# Designing an antibody Fv against YoeB

An aspartate in a short, acidic helical stretch stands out at this site on the putative mRNA interferase YoeB. The binder is an antibody Fv, made of heavy and light variable domains.

Target sequence: MSLYNLKFTKKSFKDFQKLKSEKLDNKARKLWTELKNNPRPISSEKLVGNLKGCYSLRINIKHRLIYEIFEDEKIVLIISLSGHYE

Starting Fv: VH: EVQLVESGGGLVKPGGSLRLSCAASGFTFSSFSMNWVRQAPGKGLEWVGRIKSKSAGGPTDYAAPVKGRFTISRDDSKNTLYLQMNSLKSEDTAVYYCTTSVQWTENSPAKNYWGQGTLVTVSS VL: QSVLTQPPSVSGAPGQRVTISCTGSSSNIEGYLFVYWYQQLPGTAPKLIIYGDDKRASGVPDRFSASKSGPSASLAITGLQAEDEADYYCQSKLIFGSGALVFGTGTKVTVL

Predicted complex (target, then binder):
């Protein structure tokens, strides 16, 4: 039973389609499935600057999963899955 | 019965300090993020800041006009939220409300509780 | 700086419909997660009436409804009654701001 529900932005939905064509979709699914039960895994990095309040998980050398946690609504918002968010 | 009761308001001179308390009962205080919201006489609601629950790491965030002057803390063993206000200015004059963040899920209706407020007047 | 703009006042006769808009800043705007609406009766603390963009809080009559379209949200009161005369605030959480709360500028509803 998960503690959090996932939501995806328009950007992260598009990014996921790109990851599917690069055969990285299963790796992305594994990462966000972990976030449903533990939104702050040890491998997660807290971001600064323009992305303060967000977190990052590495998908591979090129791509990161960028997300934000909304505790009151029990939502993990997946913001980006491709490249670095600017 | 859910209650949030603010105390510690009063008259203070500019540059002074004041500490507000908010006593909670009737709900699991430790599971809520808590906010201070203020309302100047005849004006709208203004968010002052928030302290997240312990399970969320307990971080605080503040509105720009109060950052560096106000400090929010909580004591979950006493079910109490605090606001330490330093370097007070006339524009800090307001009713200060203690309120929970709104908690809800697809399967649970919203929970949101407010106190009745405490007046802080900053005047020469 | 993020602002949720509401009309300062709206009015209607008993039985009529009024709507209150809540609009975020245009273009380079940060997203908002969910919109909430509060009613503040004279001399009282605010009370949550709408959460999650369009869901009524417990005990709120179905003549209150709300919707959201992009950066713009709307609260509607149908069958306007004298007890609906109050100030109404929208509120949301910023994405990218650790969920910082933003209140709307507030709308006074007057029943004629």
């Amino acid at each position: 039973m998960s503690l959090y529900n996932l939501k995806f932005t328009k950007k992260s939905f598009k990014d996921f389609q790109k990851l599917k064509s690069e055969k990285l979709d299963n790796k992305a699914r594994k990462l966000w499935t972990e976030l449903k039960n533990n939104p702050r895994p040890i491998s997660s990095e807290k971001l600064v600057g323009n992305l303060k309040g967000c977190y990052s998980l590495r998908i591979n050398i090129k791509h990161r999963l960028i997300y934000e946690i909304f505790e009151d609504e029990k939502i993990v918002l997946i913001i980006s899955l491709s490249g670095h968010y600017e | 019965e859910v209650q949030l009761v603010e105390s510690g308001g009063g008259l203070v001179k500019p540059g002074g300090s004041l500490r507000l308390s908010c006593a909670a009962s009737g709900f699991t205080f430790s599971s809520f993020s808590m906010n201070w919201v203020r309302q100047a006489p005849g004006k709208g609601l203004e968010w002052v800041g928030r302290i997240k629950s312990k399970s969320a790491g307990g971080p605080t965030d503040y509105a720009a006009p109060v950052k560096g002057r106000f400090t929010i803390s909580r004591d979950d063993s006493k079910n109490t939220l605090y606001l330490q206000m330093n370097s007070l200015k006339s524009e800090d004059t307001a009713v200060y409300y203690c309120t929970t963040s709104v908690q809800w899920t697809e399967n649970s209706p919203a929970k949101n509780y407010w106190g009745q407020g405490t007046l802080v007047t900053v005047s020469s | 700086q993020s602002v949720l703009t509401q009309p300062p006042s709206v009015s209607g006769a008993p039985g009529q419909r009024v709507t209150i808009s809540c609009t975020g800043s245009s273009s380079n705007i940060e997203g908002y997660l969910f919109v909430y609406w509060y009613q503040q009766l004279p001399g009282t603390a605010p009370k949550l009436i709408i959460y999650g963009d369009d869901k009524r809080a417990s005990g709120v009559p179905d003549r209150f409804s709300a919707s959201k379209s992009g950066p713009s949200a709307s609260l509607a009161i149908t069958g306007l009654q004298a007890e609906d005369e109050a100030d109404y605030y929208c509120q949301s959480k910023l994405i990218f701001g650790s969920g910082a709360l933003v209140f709307g500028t507030g709308t006074k509803v007057t029943v004629l």

Binder residues carry H: (heavy) or L: (light) and are numbered sequentially along each chain, without an antibody numbering scheme. Unprefixed residues belong to the target. All structures are predictions, and every outcome comes from comparing modelled interfaces rather than from measurement.

That aspartate, Asp72, initially hydrogen-bonds to H:Ser33, H:Ser101 and the H:Trp104 backbone. L:Lys93 forms salt bridges with it and with Glu73, while CDR-L3 also rests on nearby strands. Each trial mutates the parent sequence, meaning the best design so far.

## Trial 1

Q: What happens with H:N107D in CDR-H3 and L:F34Y in CDR-L1?

A: Predicted affinity is higher, and both mutations enter the parent sequence. L:Tyr34 lies against Lys7 and Glu73 as the phenylalanine did, and neighbouring L:Leu33 gains contact with Glu73. Position H:107 makes no lasting target contact either way. A ring bearing a hydroxyl may suit these charged surroundings, but neither mutation can be credited alone.

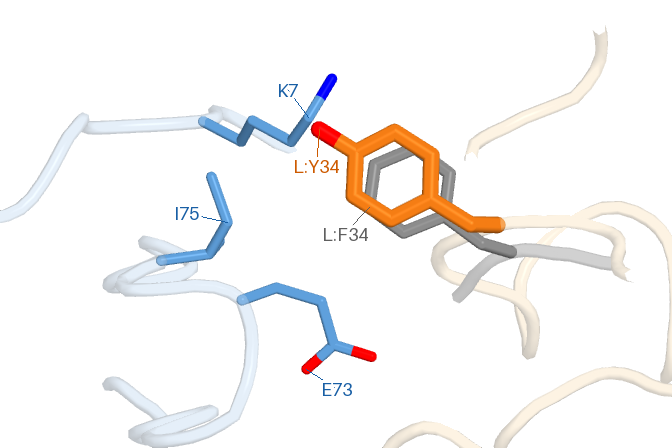
L:F34Y beside Lys7, Glu73 and Ile75, with the old side chain gray, the new one orange and target residues blue. In every panel, a dashed line is a polar contact in that particular model; the text counts only contacts that most of the models share.

## Trial 2

Q: How does the design respond to H:S33H in CDR-H1 with L:I95Y in CDR-L3?

A: Predicted affinity is much lower. H:Ser33 only grazes Asp72 in this parent, whereas histidine hydrogen-bonds and packs against it. L:Tyr95 keeps the isoleucine's contact with Leu77 and adds Phe70, while L:Leu33 loses Glu73. The bulkier side chains may disturb the overall fit despite their extra contacts.

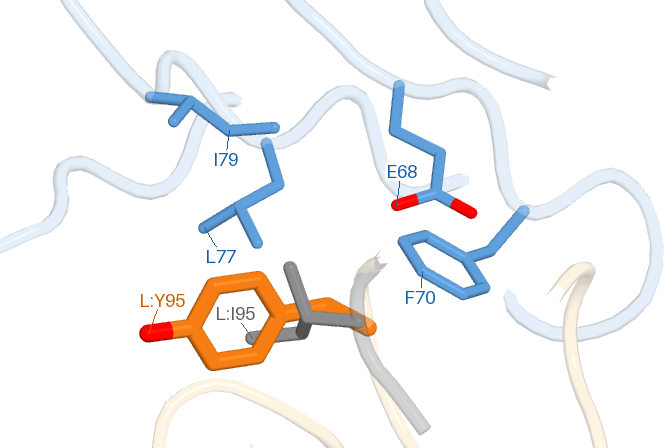
L:I95Y with Glu68, Phe70, Leu77 and Ile79.

## Trial 3

Q: What follows from H:K52N in CDR-H2 and L:L33E in CDR-L1?

A: The pair gives far lower predicted affinity, and the complex cannot be modelled reliably. In the parent, H:Lys52 forms a salt bridge with Glu71, which neutral asparagine cannot reproduce. L:Leu33 rests on Lys7, Phe70 and Glu73, so glutamate would put negative charge beside a ring and another acid. Either change could be responsible.

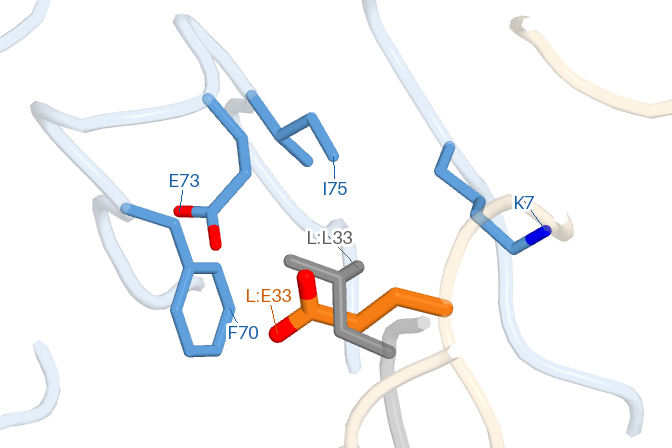
L:L33E with Lys7, Phe70, Glu73 and Ile75.

## Trial 4

Q: What is the effect of H:W104K in CDR-H3 together with L:K93S in CDR-L3?

A: Predicted affinity falls sharply, leaving the binding arrangement uncertain. The parent's H:Trp104 bonds backbone to backbone with Asp72 and covers Glu73, while L:Lys93 pairs with both acids. Losing the broad ring, the salt bridges or both probably matters, and a lysine elsewhere does not compensate.

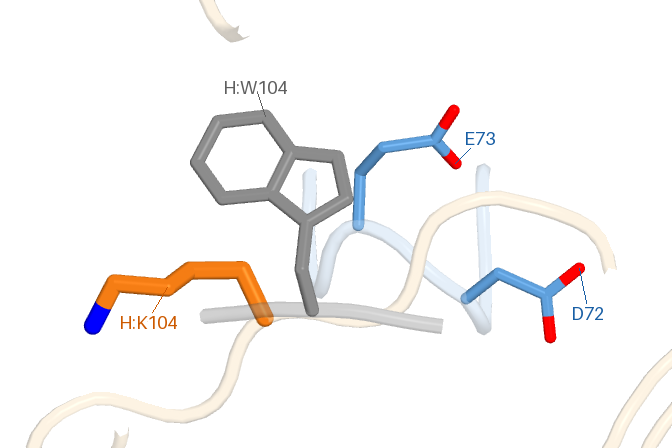
H:W104K beside Asp72 and Glu73.

## Trial 5

Q: How does L:Y34R fare on its own?

A: Much lower predicted affinity results, with no dependable placement of the Fv. L:Tyr34 sits against both Lys7 and Glu73. Arginine might complement the glutamate, but it could repel the lysine and lacks the aromatic ring that phenylalanine and tyrosine share.

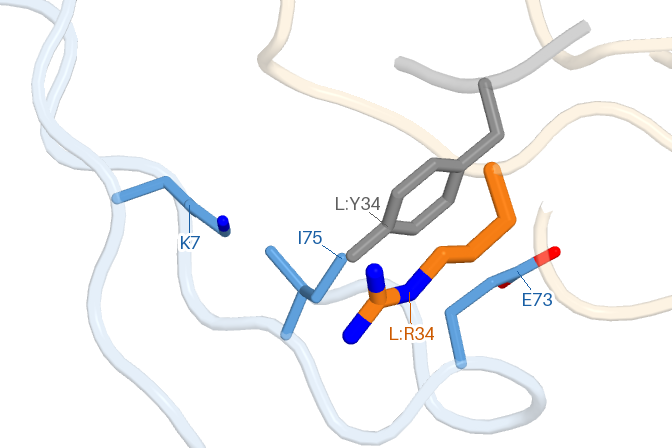
L:Y34R with Lys7, Glu73 and Ile75.

## Trial 6

Q: What does L:L94R do in CDR-L3?

A: Predicted affinity is lower. The leucine brushes Glu68 and Phe70, and the arginine brushes only Phe70. Elsewhere, L:Glu30 gains a salt bridge with Lys10, but H:Ala56 loses Glu71 and H:Gln103 loses Asp72. These distant changes suggest a shift in how the Fv sits.

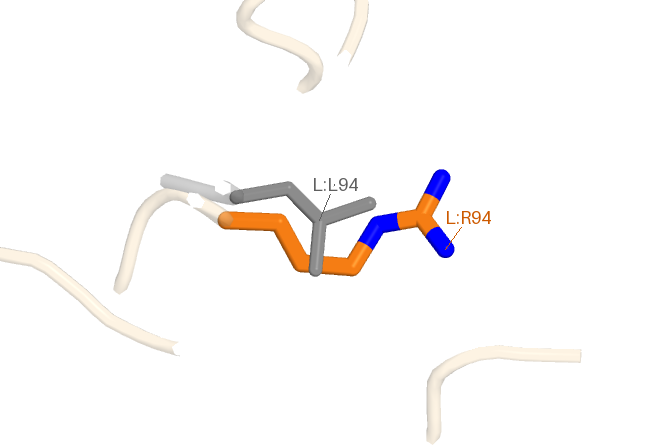
L:L94R, with no target residue near enough to draw.

## Trial 7

Q: What comes of combining H:S33A with L:S98Q in CDR-L3?

A: This variant has far lower predicted affinity and no trustworthy modelled complex. Alanine removes the H:Ser33 hydroxyl near Asp72. L:Ser98 hydrogen-bonds to Glu68 through its backbone, which glutamine could in principle also do. The parent's contacts do not identify the cause.

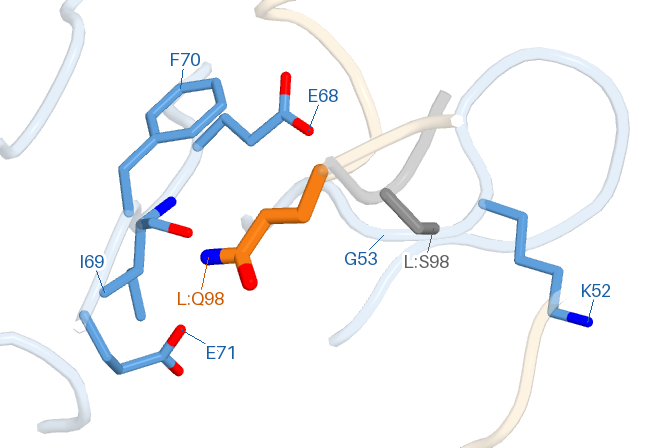
L:S98Q laid onto the parent's pose, with Lys52, Gly53 and Glu68 through Glu71.

## Trial 8

Q: How do H:S33N and H:V102R, the latter in CDR-H3, perform together?

A: Predicted affinity is again much lower, and the Fv's position is unresolved. In the parent, H:Ser33 lightly touches Asp72, and H:Val102 lightly touches Asp72 and Glu73. Arginine's charge looks suitable, but there may be too little room for either larger side chain.

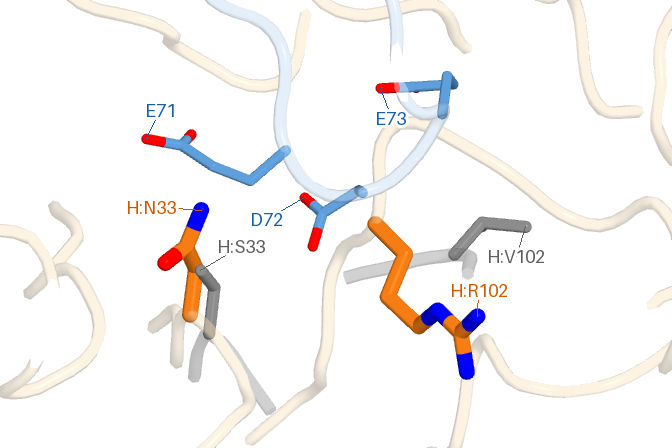
H:V102R and H:S33N laid onto the parent's pose, with Glu71, Asp72 and Glu73.

## Trial 9

Q: What is the result of H:T105S in CDR-H3?

A: Higher predicted affinity brings this mutation into the parent sequence. Serine packs against Lys74 as threonine did, while H:Gln103 loses its packing with Asp72. Dropping a methyl group may let the loop settle more comfortably, though no new contact explains the gain.

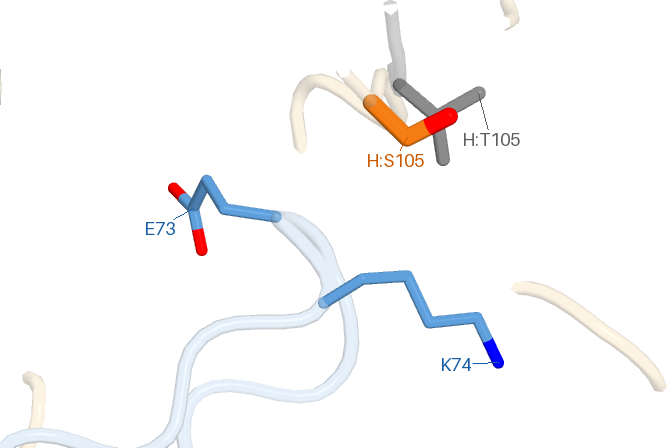
H:T105S beside Glu73 and Lys74.

## Trial 10

Q: What happens when L:Y34R is paired with L:Y36L?

A: Predicted affinity drops steeply, and no convincing complex emerges. Both parental tyrosines engage Glu73, L:Tyr34 by packing and L:Tyr36 through a hydrogen bond that leucine's side chain cannot make. Because L:Y34R alone was very costly in an earlier parent, the effect of L:Y36L remains unclear.

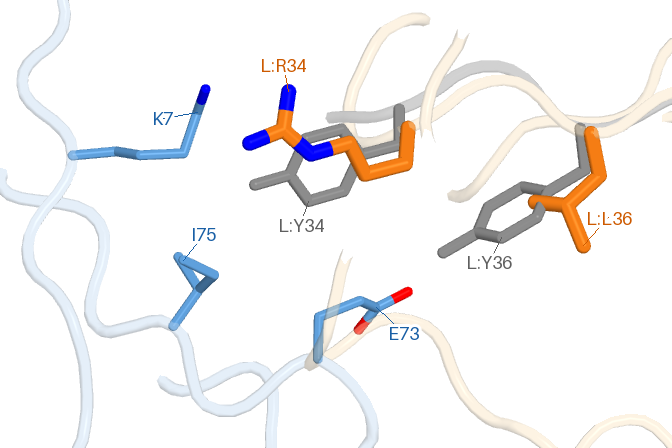
L:Y34R and L:Y36L laid onto the parent's pose, with Lys7, Glu73 and Ile75.

## Trial 11

Q: How does the Fv respond to H:Q103K in CDR-H3 and L:F96K in CDR-L3?

A: Predicted affinity is higher, so both lysines are carried forward. H:Lys103 only skims Asp72, like the glutamine. L:Lys96 retains the phenylalanine's backbone hydrogen bond to Glu68 and its packing on Ile79, and L:Ser98 gains a hydrogen bond to the backbone of target Lys52. Added positive charge near these acids may help, although neither lysine forms a salt bridge and their effects are not separated.

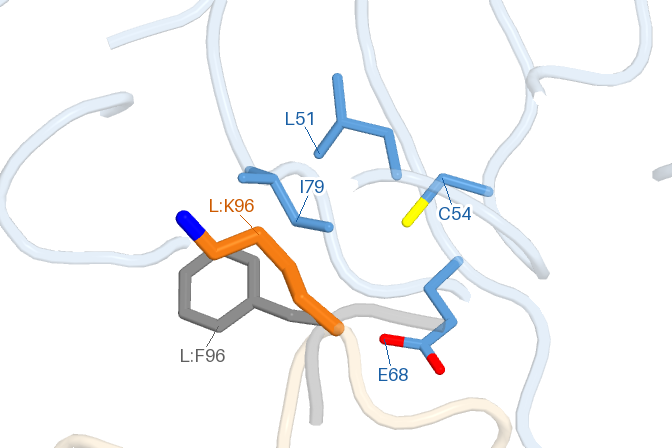
L:F96K with Leu51, Cys54, Glu68 and Ile79.

## Trial 12

Q: What do H:A56V in CDR-H2 and L:E30R in CDR-L1 do together?

A: Predicted affinity is about the same, and the parent sequence stays. H:Val56 touches Arg40 in place of the alanine's Glu71, against which H:Lys52 now packs. L:Arg30 loses the glutamate's packing and salt bridge with Lys10. That bridge may be dispensable, or its loss may be offset.

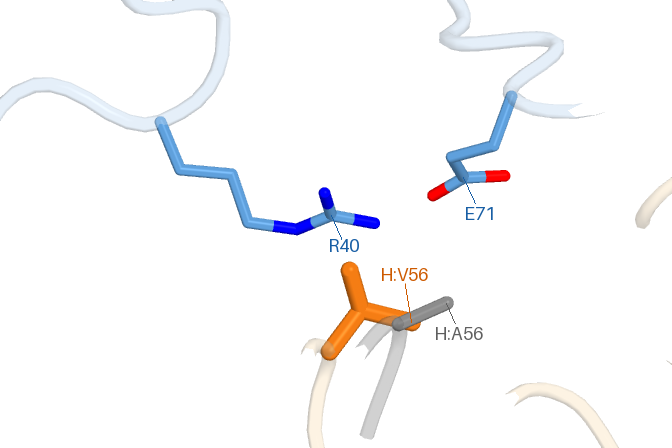
H:A56V with Arg40 and Glu71.

## Trial 13

Q: How does L:L94R fare in the current parent sequence?

A: This time predicted affinity is essentially unchanged, and the mutation is not kept. Leucine and arginine both just graze Glu68 and Phe70, while H:Ser101 loses packing with Asp72. The contrast with trial 6 suggests that this peripheral mutation's effect depends on the rest of the sequence.

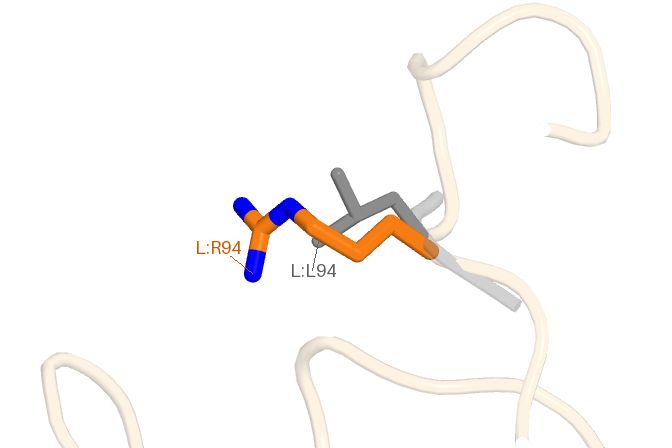
L:L94R, with no target residue within drawing range.

## Trial 14

Q: What follows from H:A56S with L:I95L?

A: Predicted affinity is far lower, and the modelled binding mode is unreliable. Serine adds polarity where H:Ala56 meets Glu71, and leucine moves the branch point of L:Ile95, which rests on Leu77. That hydrophobic contact may be sensitive to shape, but either mutation could account for the loss.

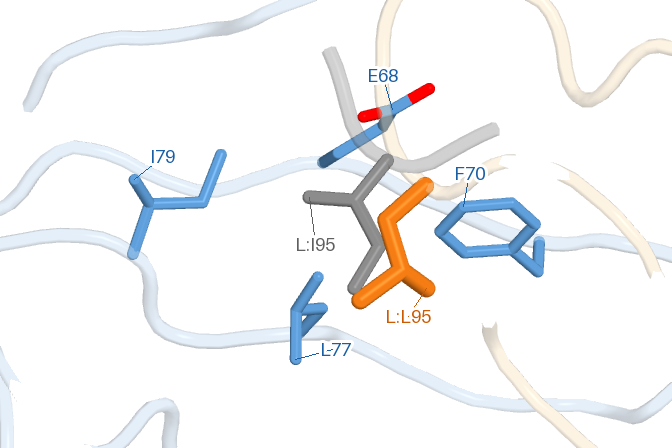
L:I95L with Glu68, Phe70, Leu77 and Ile79.

## Trial 15

Q: What is the effect of H:A56V with L:D53N in CDR-L2?

A: Predicted affinity hardly moves, so the parent sequence stands. H:Val56 again trades Glu71 for Arg40, and H:Lys52 again packs against Glu71. Neither residue at L:53 contacts the target consistently. Together with trial 12, this suggests that valine is tolerated at H:56.

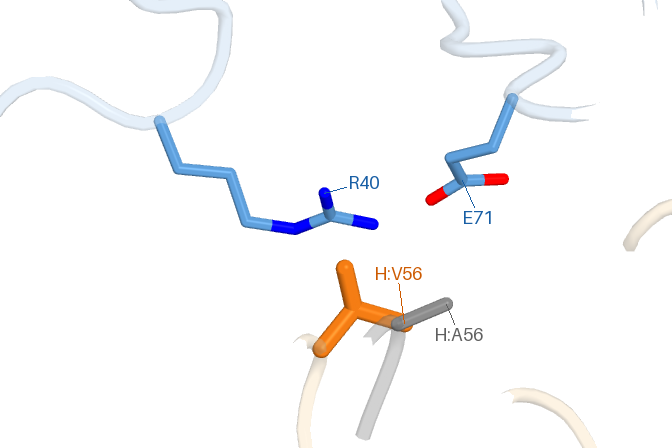
H:A56V beside Arg40 and Glu71.

## Trial 16

Q: What does L:S98Y do on its own?

A: It leaves predicted affinity about level and is not adopted. The serine's hydrogen bond to the backbone of target Lys52 gives way to tyrosine packing on Lys52 and Gly53. This loop appears to accept a ring, with packing perhaps making up for the lost bond.

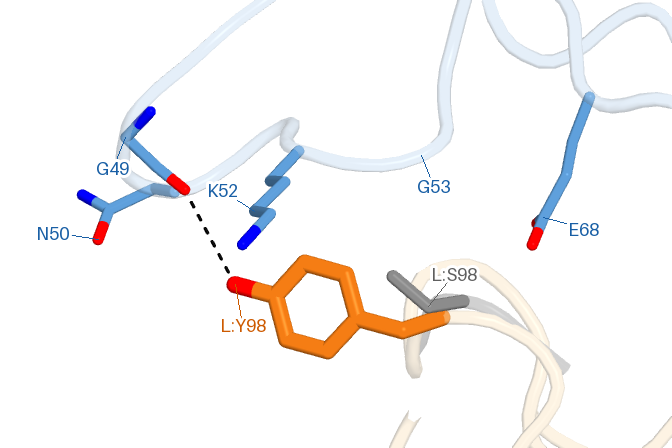
L:S98Y with Gly49, Asn50, Lys52, Gly53 and Glu68.

## The resulting design

The best design comes from trial 11 and carries H:Q103K, H:T105S, H:N107D, L:F34Y and L:F96K. Its predicted affinity is much higher than that of the starting Fv, with moderate confidence in the modelled interface.

Final Fv: VH: EVQLVESGGGLVKPGGSLRLSCAASGFTFSSFSMNWVRQAPGKGLEWVGRIKSKSAGGPTDYAAPVKGRFTISRDDSKNTLYLQMNSLKSEDTAVYYCTTSVKWSEDSPAKNYWGQGTLVTVSS VL: QSVLTQPPSVSGAPGQRVTISCTGSSSNIEGYLYVYWYQQLPGTAPKLIIYGDDKRASGVPDRFSASKSGPSASLAITGLQAEDEADYYCQSKLIKGSGALVFGTGTKVTVL

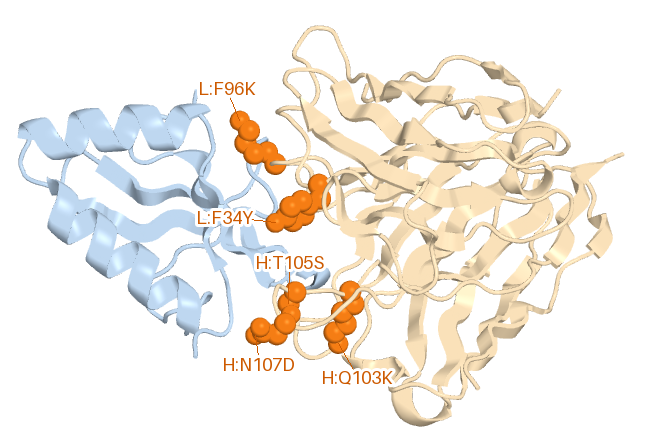
The whole final complex, with the target pale blue, the binder pale orange and side chains that differ from the start as orange spheres.

## What this target wants from a binder

The predictions favor lysines and hydrogen-bonding groups around Glu71, Asp72 and Glu73. H:Lys52 and L:Lys93 supply salt bridges, while H:Ser33, H:Ser101, L:Tyr36 and the H:Trp104 backbone supply hydrogen bonds. They also favor an aromatic ring at L:34 against Lys7 and Glu73, hydrophobic L:Leu33 and L:Ile95 on Phe70 and Leu77 respectively, and serine over threonine at H:105 beside Lys74. Lysines at H:103 and L:96 are favored as a pair, while L:98 accepts serine or tyrosine.

The clearest thing to avoid is arginine at L:34, which shows that positive charge needs the right placement. Replacing H:Ser33, H:Lys52, H:Trp104, L:Leu33, L:Lys93 or L:Ile95 also looks risky, although those warnings all come from paired mutations.